Side-chain swaps in a minibinder against an RloB domain-containing protein

This site posed the problem of gripping a largely polar surface, where exposed basic and amide side chains surround little hydrophobic area and water competes for every hydrogen bond. The target was an RloB domain-containing protein from Bacteroidales, possibly a single domain of it, and the binder was a helical protein of 68 residues. All structures were predicted, and every effect on binding was computed from those models rather than measured.

Target sequence: MGRQIRKSKGKTMKPNFFVFCEGESEVAYISHLRSQYRAPIQIIPRKSDSNISVRYIENCKREYVATQNDKTFLMFDLDVNGMLEHLQSIPDVVLLVSNPCIELWYLLHFEECHAELTQNACIKKLKRHLEHYTKGTLALNEKQQLSEKTSKATARAKVLKTYNNPSTTIYKMIELLESS

Starting binder: MLRDYGFTPEELARLREALRAFWIASPYLRRRYPKPDEAILEAMFEDMSRDDEELRELRERAARRRRQ

The two are predicted to dock like this:
């Protein structure tokens, strides 16, 4: 009762970087980044019947001790009408979005892409470079090649018109991880 | 040492190559691990497998083989 506030003995708390993932592909990629950078990333996979919302995000965060340097990221494909507007309505988040799909971010590791394309066309082009690529997973050799080429992918992504097909903002996570 | 984990020769070769590539690509790993010799590659693998499900599964498969 008379004991004062606990001190952390001179250590600061690590921030939480919450990454809300639309599907298995996003989880696989962000897991790779967490491992490579030893980053304080909390991966929140999509529950089958949940929609991303302010309430859902706040409920998930209840399990963690908040810090002043916490960040929240939404990692989603822009493949359905209205998704961008919905995500943009959520305050205090960073959008890590790819049009038409996360495989565009992977493709930019190997080549430029300026023309509009479908998800299937994007995956077909990606398989020219990653012959055994399977949606939802990243093999060790695929992670290796992505790691080797991330600087080029970032440069290629930054010249694309944001949110258009093709585009991706996933490079924003790379920039954060490298500035730390 | 990584050779003692129970990896097949193919798995071990691929793992070494990938770990070296991750070291090259990550300023964080280069600051923490000044050179990628075998002892350092093992330390990196242990550290990264805590956060990467595929690496964790690879480690567990090798461990099951080693128990024979």
């Amino acid at each position: 009762m008379g004991r004062q506030i606990r001190k952390s003995k001179g250590k600061t708390m690590k921030p939480n970087f919450f990454v809300f993932c639309e599907g298995e592909s996003e989880v696989a990629y962000i897991s790779h980044l967490r491992s490579q950078y030893r980053a304080p990333i909390q991966i929140i996979p999509r529950k089958s019947d949940s929609n991303i919302s302010v309430r859902y995000i706040e409920n998930c965060k209840r399990e963690y001790v908040a810090t002043q340097n916490d960040k929240t990221f939404l990692m989603f494909d822009l493949d359905v009408n209205g998704m961008l507007e919905h995500l943009q309505s959520i305050p205090d988040v960073v959008l890590l979005v790819s049009n038409p799909c996360i495989e565009l971010w992977y493709l930019l590791h190997f080549e430029e892409c300026h023309a509009e394309l479908t998800q299937n066309a994007c995956i077909k082009k990606l398989k020219r470079h990653l012959e055994h690529y399977t949606k939802g997973t990243l093999a060790l050799n695929e992670k290796q090649q992505l790691s080797e080429k991330t600087s080029k992918a970032t440069a290629r992504a930054k010249v694309l018109k944001t949110y258009n097909n093709p585009s991706t903002t996933i490079y924003k996570m790379i920039e954060l991880l490298e500035s730390s | 040492m990584l050779r003692d984990y129970g990896f097949t020769p193919e798995e071990l070769a691929r793992l070494r190559e990938a770990l070296r590539a991750f070291w090259i690509a990550s300023p964080y790993l280069r600051r923490r691990y000044p050179k990628p010799d075998e002892a350092i590659l093992e330390a990196m693998f242990e550290d990264m497998s805590r956060d990467d499900e595929e690496l964790r599964e690879l480690r567990e498969r090798a461990a099951r083989r080693r128990r024979q």

Each design was made from, and compared with, the best so far, called the parent sequence. All swaps were in the binder.

Design 1. D47Y, in helix 3, was strongly disfavored by the calculation. The aspartate had formed a salt bridge with target R38, and with tyrosine the binder could not be placed reliably. Lost charge alone need not explain this, as the bulky ring may also have fitted poorly.

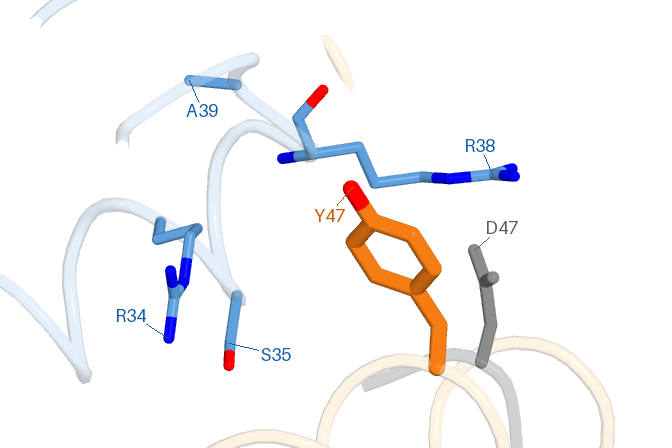
D47Y beside target R34, S35, R38 and A39, with the old side chain gray, the new one orange and target residues blue. Only one of the repeated predictions is pictured each time, with dashes for its possible hydrogen bonds; the text goes by what most predictions agree on, which may be fewer bonds.

Design 2. D47E was predicted to impair binding. Glutamate kept the charge that suited target R38, yet no dependable binding mode emerged, perhaps because the longer chain was harder to hold in place.

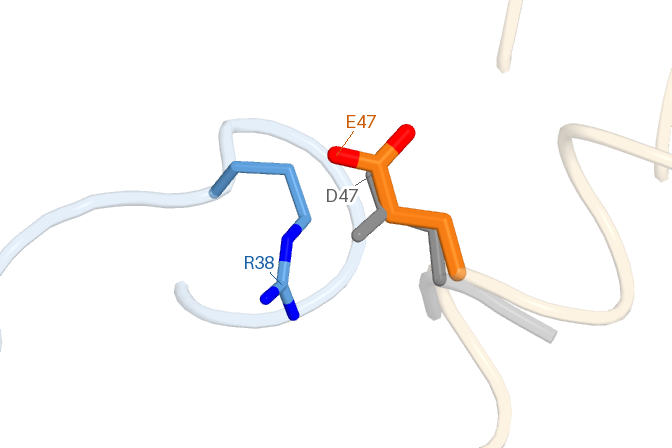
D47E next to target R38.

Design 3. With A21H, in helix 1, predicted affinity fell sharply. Alanine had rested against target Q144 and E148, probably leaving little room for a ring, and the histidine variant's placement was uncertain.

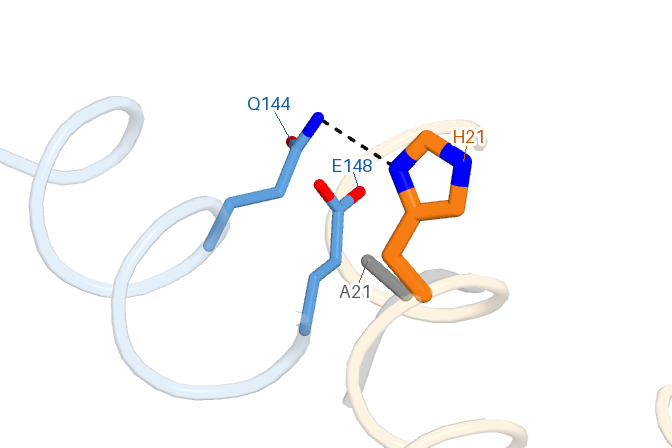
A21H with target Q144 and E148.

Design 4. D47Q was computed to be roughly neutral and was not kept. Glutamine gave up the salt bridge but still lay against target R38 and hydrogen-bonded to the backbone of target S35 and Q36. Binder S26 and Y28 gained hydrogen bonds while A18 and A21 lost packing, so the changes may have cancelled.

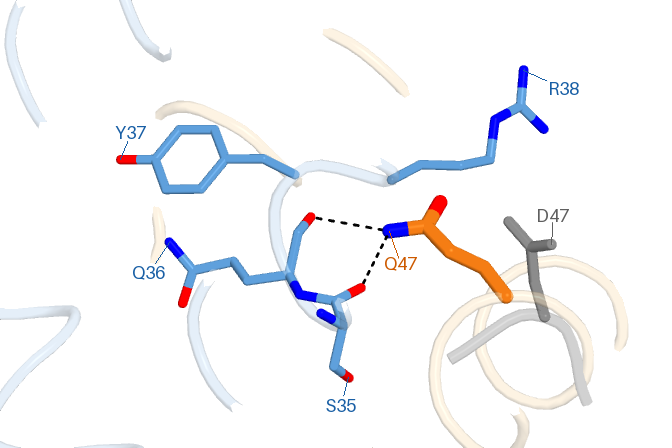
D47Q among target S35, Q36, Y37 and R38.

Design 5. E54D, in helix 4, had a large positive predicted effect and entered the parent sequence. Glutamate had touched target A139 and paired with K143. Aspartate kept that salt bridge and packed against K143 itself, suggesting that a shorter, less flexible acid met the lysine more snugly.

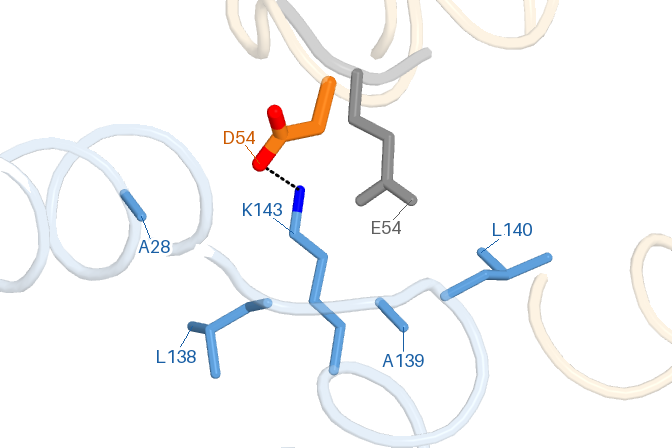
E54D near target A139, L140 and K143.

Design 6. D47E, now alongside D54, was disfavored by the calculation. Both acids packed and formed a salt bridge with target R38, so the contacts did not explain the difference.

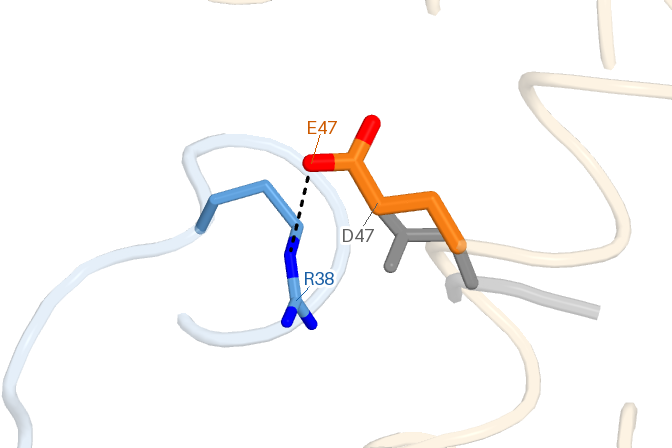
D47E and target R38.

Design 7. A18S with F22E, both in helix 1, was predicted to impair binding severely. Binder A18 had touched target L140 and Q144, while F22 had nestled among H32, L140, K143, Q144 and S147. No reliable complex remained. Burying a carboxylate in place of the ring was probably costly, although the swaps were not separated.

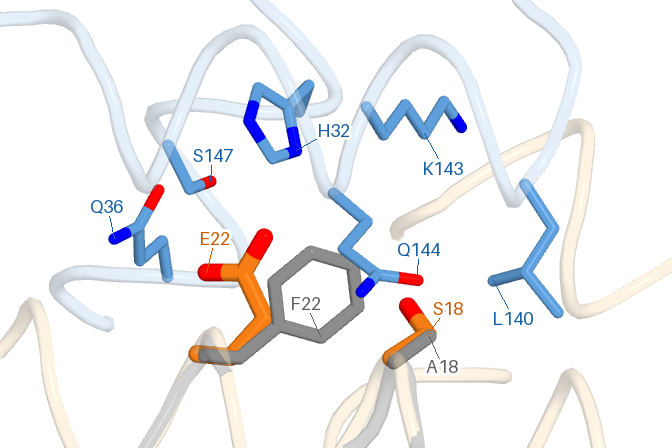
A18S and F22E overlaid on the parent's pose, with target H32, L140, K143, Q144 and S147.

Design 8. S26V, in a loop, with R32M, in helix 2, was computed to be highly unfavorable. Serine had hydrogen-bonded to the backbone of target Q36, and arginine had sat near the like-charged target R38. The variant lacked a trustworthy pose. Losing the hydroxyl may have outweighed any relief of repulsion, but neither swap was tested alone.

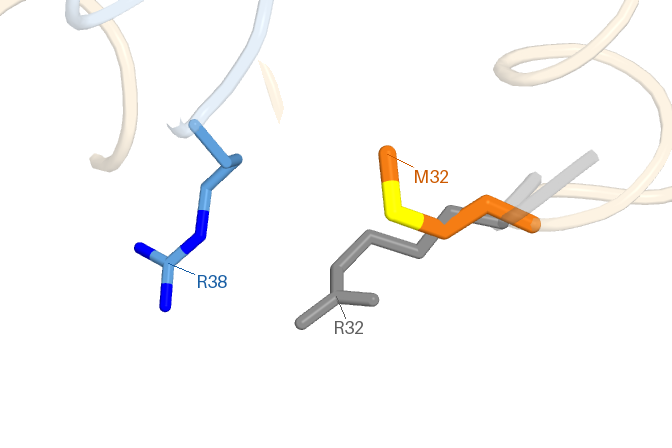
R32M overlaid on the parent's pose, near target R38.

Design 9. For E17W with Y28I, the predicted effect was strongly negative. Binder E17, in helix 1, had touched target Q144. Y28, in helix 2, had packed against target Y37 and S180 and hydrogen-bonded to the backbone of L177 and S180. An isoleucine side chain cannot make such bonds, but with the binder's position now unresolved, either swap could have been responsible.

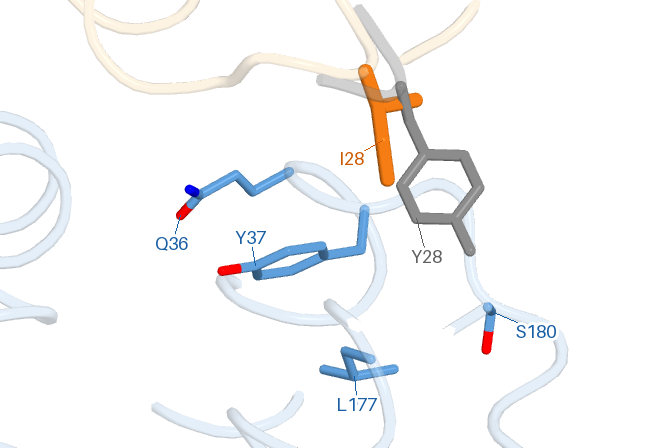
Y28I with target Q36, Y37, L177 and S180.

Design 10. With E17R and D47E together, predicted affinity rose sharply, and both were carried forward. Position 17 still touched target Q144, and position 47 still paired with target R38. Packing shifted elsewhere: binder F22 traded target Q144 for Q36, P27 gained target Y37 and E178, and binder L15 and A25 lost contacts. Since D47E alone was unfavorable on the same parent, the gain pointed to E17R, by itself or in combination. Arginine may better suit a target helix bearing E148, though no new salt bridge appeared.

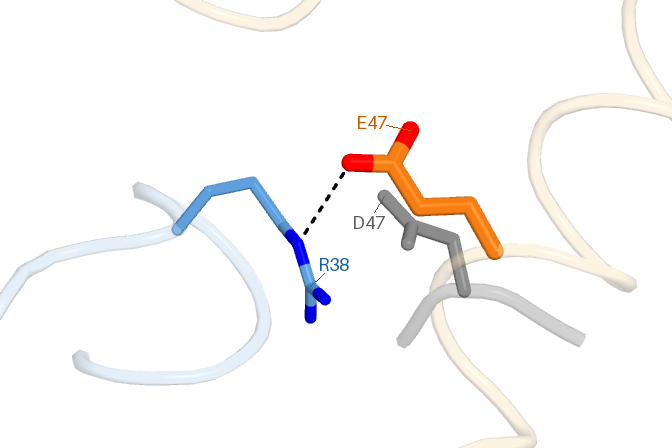
D47E beside target R38.

Design 11. The reversal D54E was strongly disfavored by the calculation. Glutamate retained the salt bridge to target K143, added packing on A139 and L140, and hydrogen-bonded to the L140 backbone, while binder D52 also paired with K143. These extra contacts did not explain the result, which nevertheless agreed with design 5.

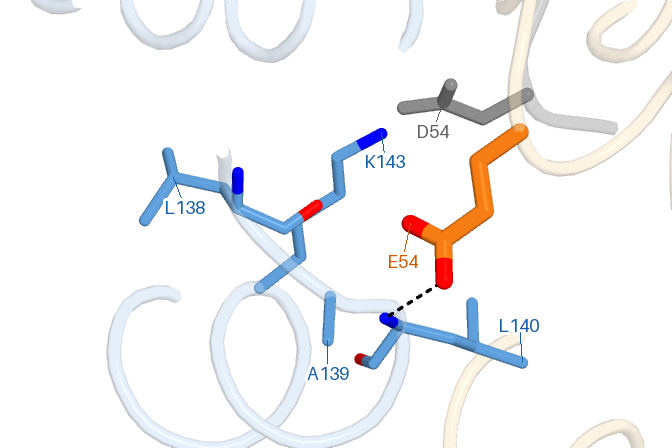
D54E with target L138, A139, L140 and K143.

Design 12. M48R, in helix 3, with D52A, in the following loop, lowered predicted affinity greatly. Methionine had only grazed the target, whereas aspartate had hydrogen-bonded to target S35. The binder adopted a different pose, with R48 reaching target K158, L160 and T162 and A52 making no lasting contact. Either the lost bond or a new positive charge near target R38 could have displaced it.

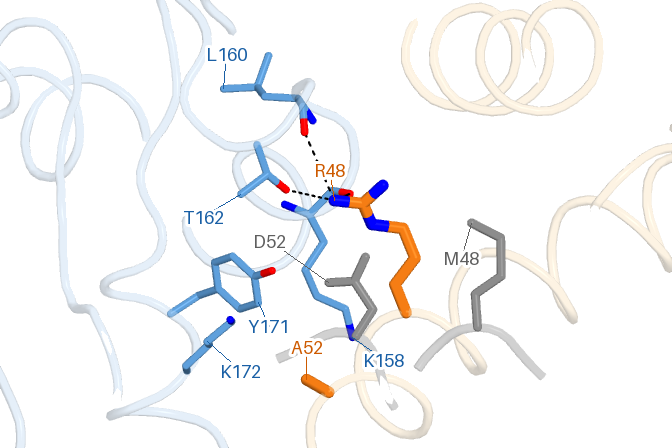
M48R and D52A with the parent overlaid on the variant's pose, near target K158, L160 and T162.

Design 13. D51Q, in helix 3, had a large negative predicted effect. A salt bridge with target R38 gave way to glancing contact with R34, S35 and R38, and binder D52 lost its hydrogen bond to S35. Some packing was gained elsewhere, but the charge appeared to matter more here than at position 47.

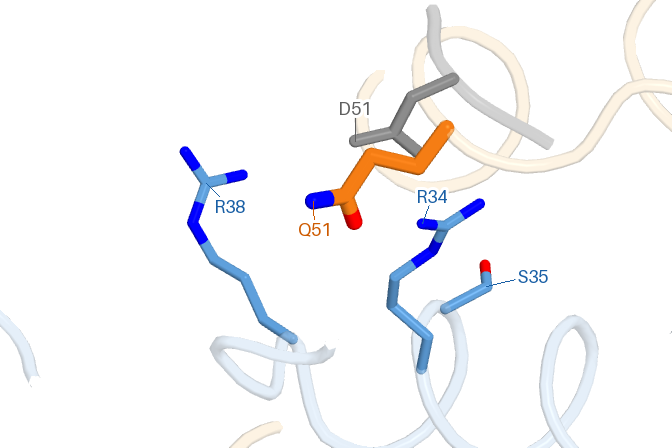
D51Q near target R34, S35 and R38.

Design 14. A18Y was computed to be very unfavorable. Alanine had sat against target L140, and tyrosine left no convincing complex, presumably because its ring kept helix 1 from approaching closely.

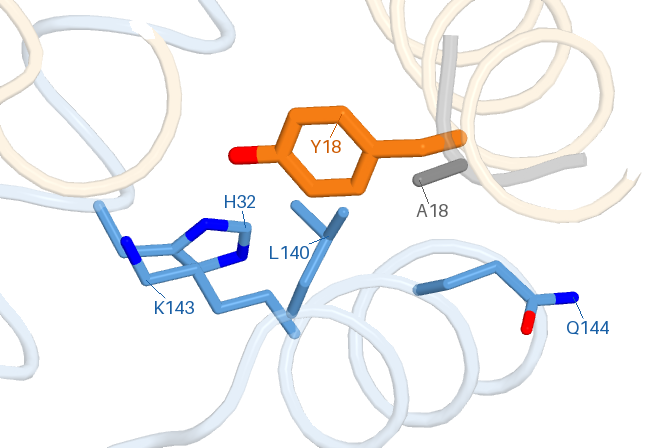
A18Y among target H32, L140, K143 and Q144.

Design 15. R14Q, in helix 1, was predicted to improve binding and joined the parent sequence. Arginine had scarcely reached target L140. Glutamine packed against target L140 and N141 and hydrogen-bonded to Q144, so a shorter, neutral amide seemed a better match for this amide-rich patch.

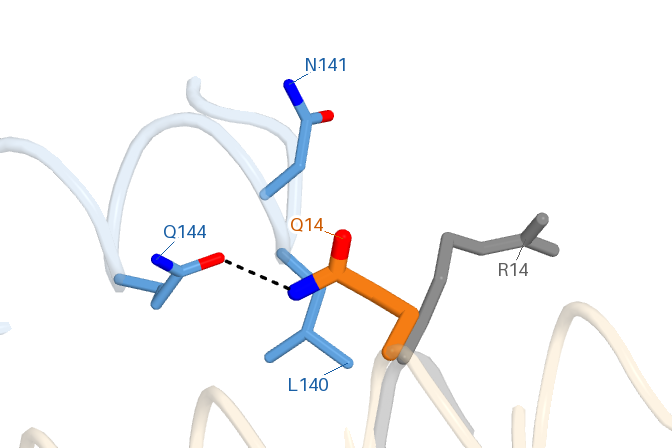
R14Q with target L140, N141 and Q144.

Design 16. With Q14R and A18L, predicted affinity fell steeply. The Q14 hydrogen bond to target Q144 and the A18 packing on target L140 and Q144 gave way to an uncertain pose. The reversal probably contributed, and leucine may have crowded the interface, as proposed for tyrosine.

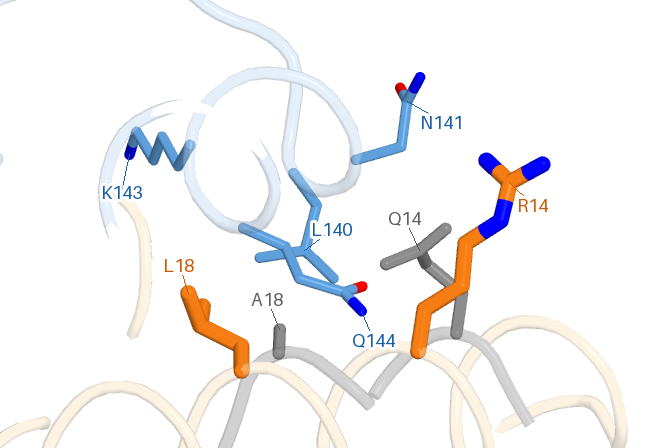
Q14R and A18L beside target L140, N141, K143 and Q144.

Design 17. A25K, in helix 1, with R31A, in helix 2, left predicted affinity essentially unchanged, and neither was kept. Where A25 had made only faint contact, lysine hydrogen-bonded to target S151 and formed a salt bridge with E178. Binder R31's hydrogen bond to the backbone of target S180 was lost, as was A21's packing on target E148, plausibly offsetting the gain.

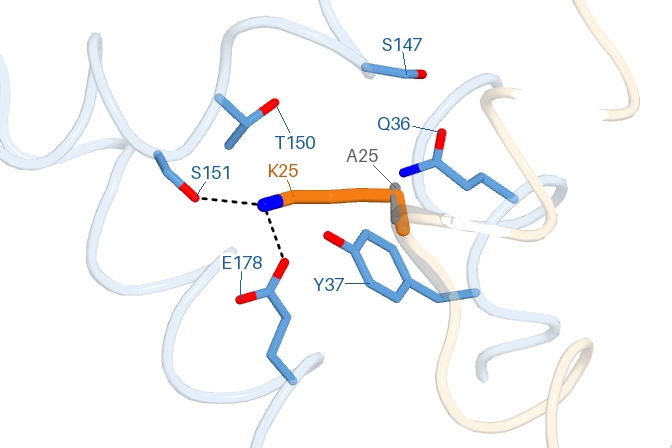
A25K near target Q36, Y37, S147, S151 and E178.

The best of the series was design 15, which carried R14Q, E17R, D47E and E54D. It was strongly favored over the start by the calculation, and its interface was modelled with confidence.

Final binder: MLRDYGFTPEELAQLRRALRAFWIASPYLRRRYPKPDEAILEAMFEEMSRDDEDLRELRERAARRRRQ

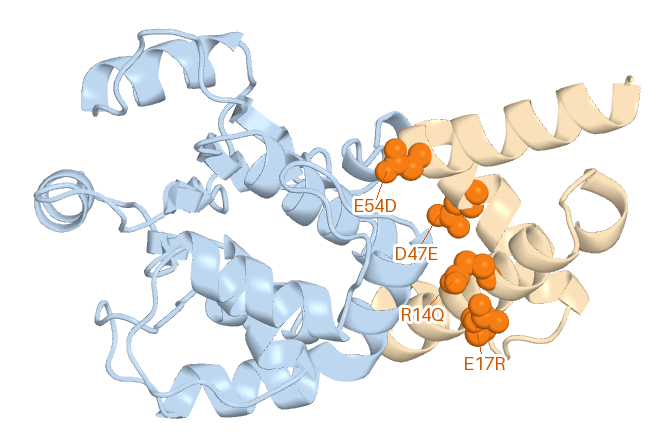
The final complex, with the target pale blue, the binder pale orange and side chains that differ from the start as orange spheres.

For this target, the predictions favored a close-fitting nonpolar face on binder helix 1, with aromatic F22 among target H32, Q36, L140, K143 and S147, and small alanines at 18 and 21 against target L140, Q144 and E148. Beside target Q144, they preferred glutamine at binder position 14 and arginine at 17, the latter tested only with E47. Binder S26, P27 and Y28 covered target Q36 to R38, and D52 hydrogen-bonded to target S35, though their individual contributions were not isolated.

The predictions also favored acids opposite the target's basic residues: binder D51 at target R38, and aspartate rather than glutamate at binder position 54, facing target K143. Position 47 accommodated an acid or glutamine, depending on context. They disfavored bulky side chains at 18, 21 and 47, loss of the charge at 51, and paired swaps that removed F22, S26, Y28 or D52. Added contacts alone did not ensure higher predicted affinity.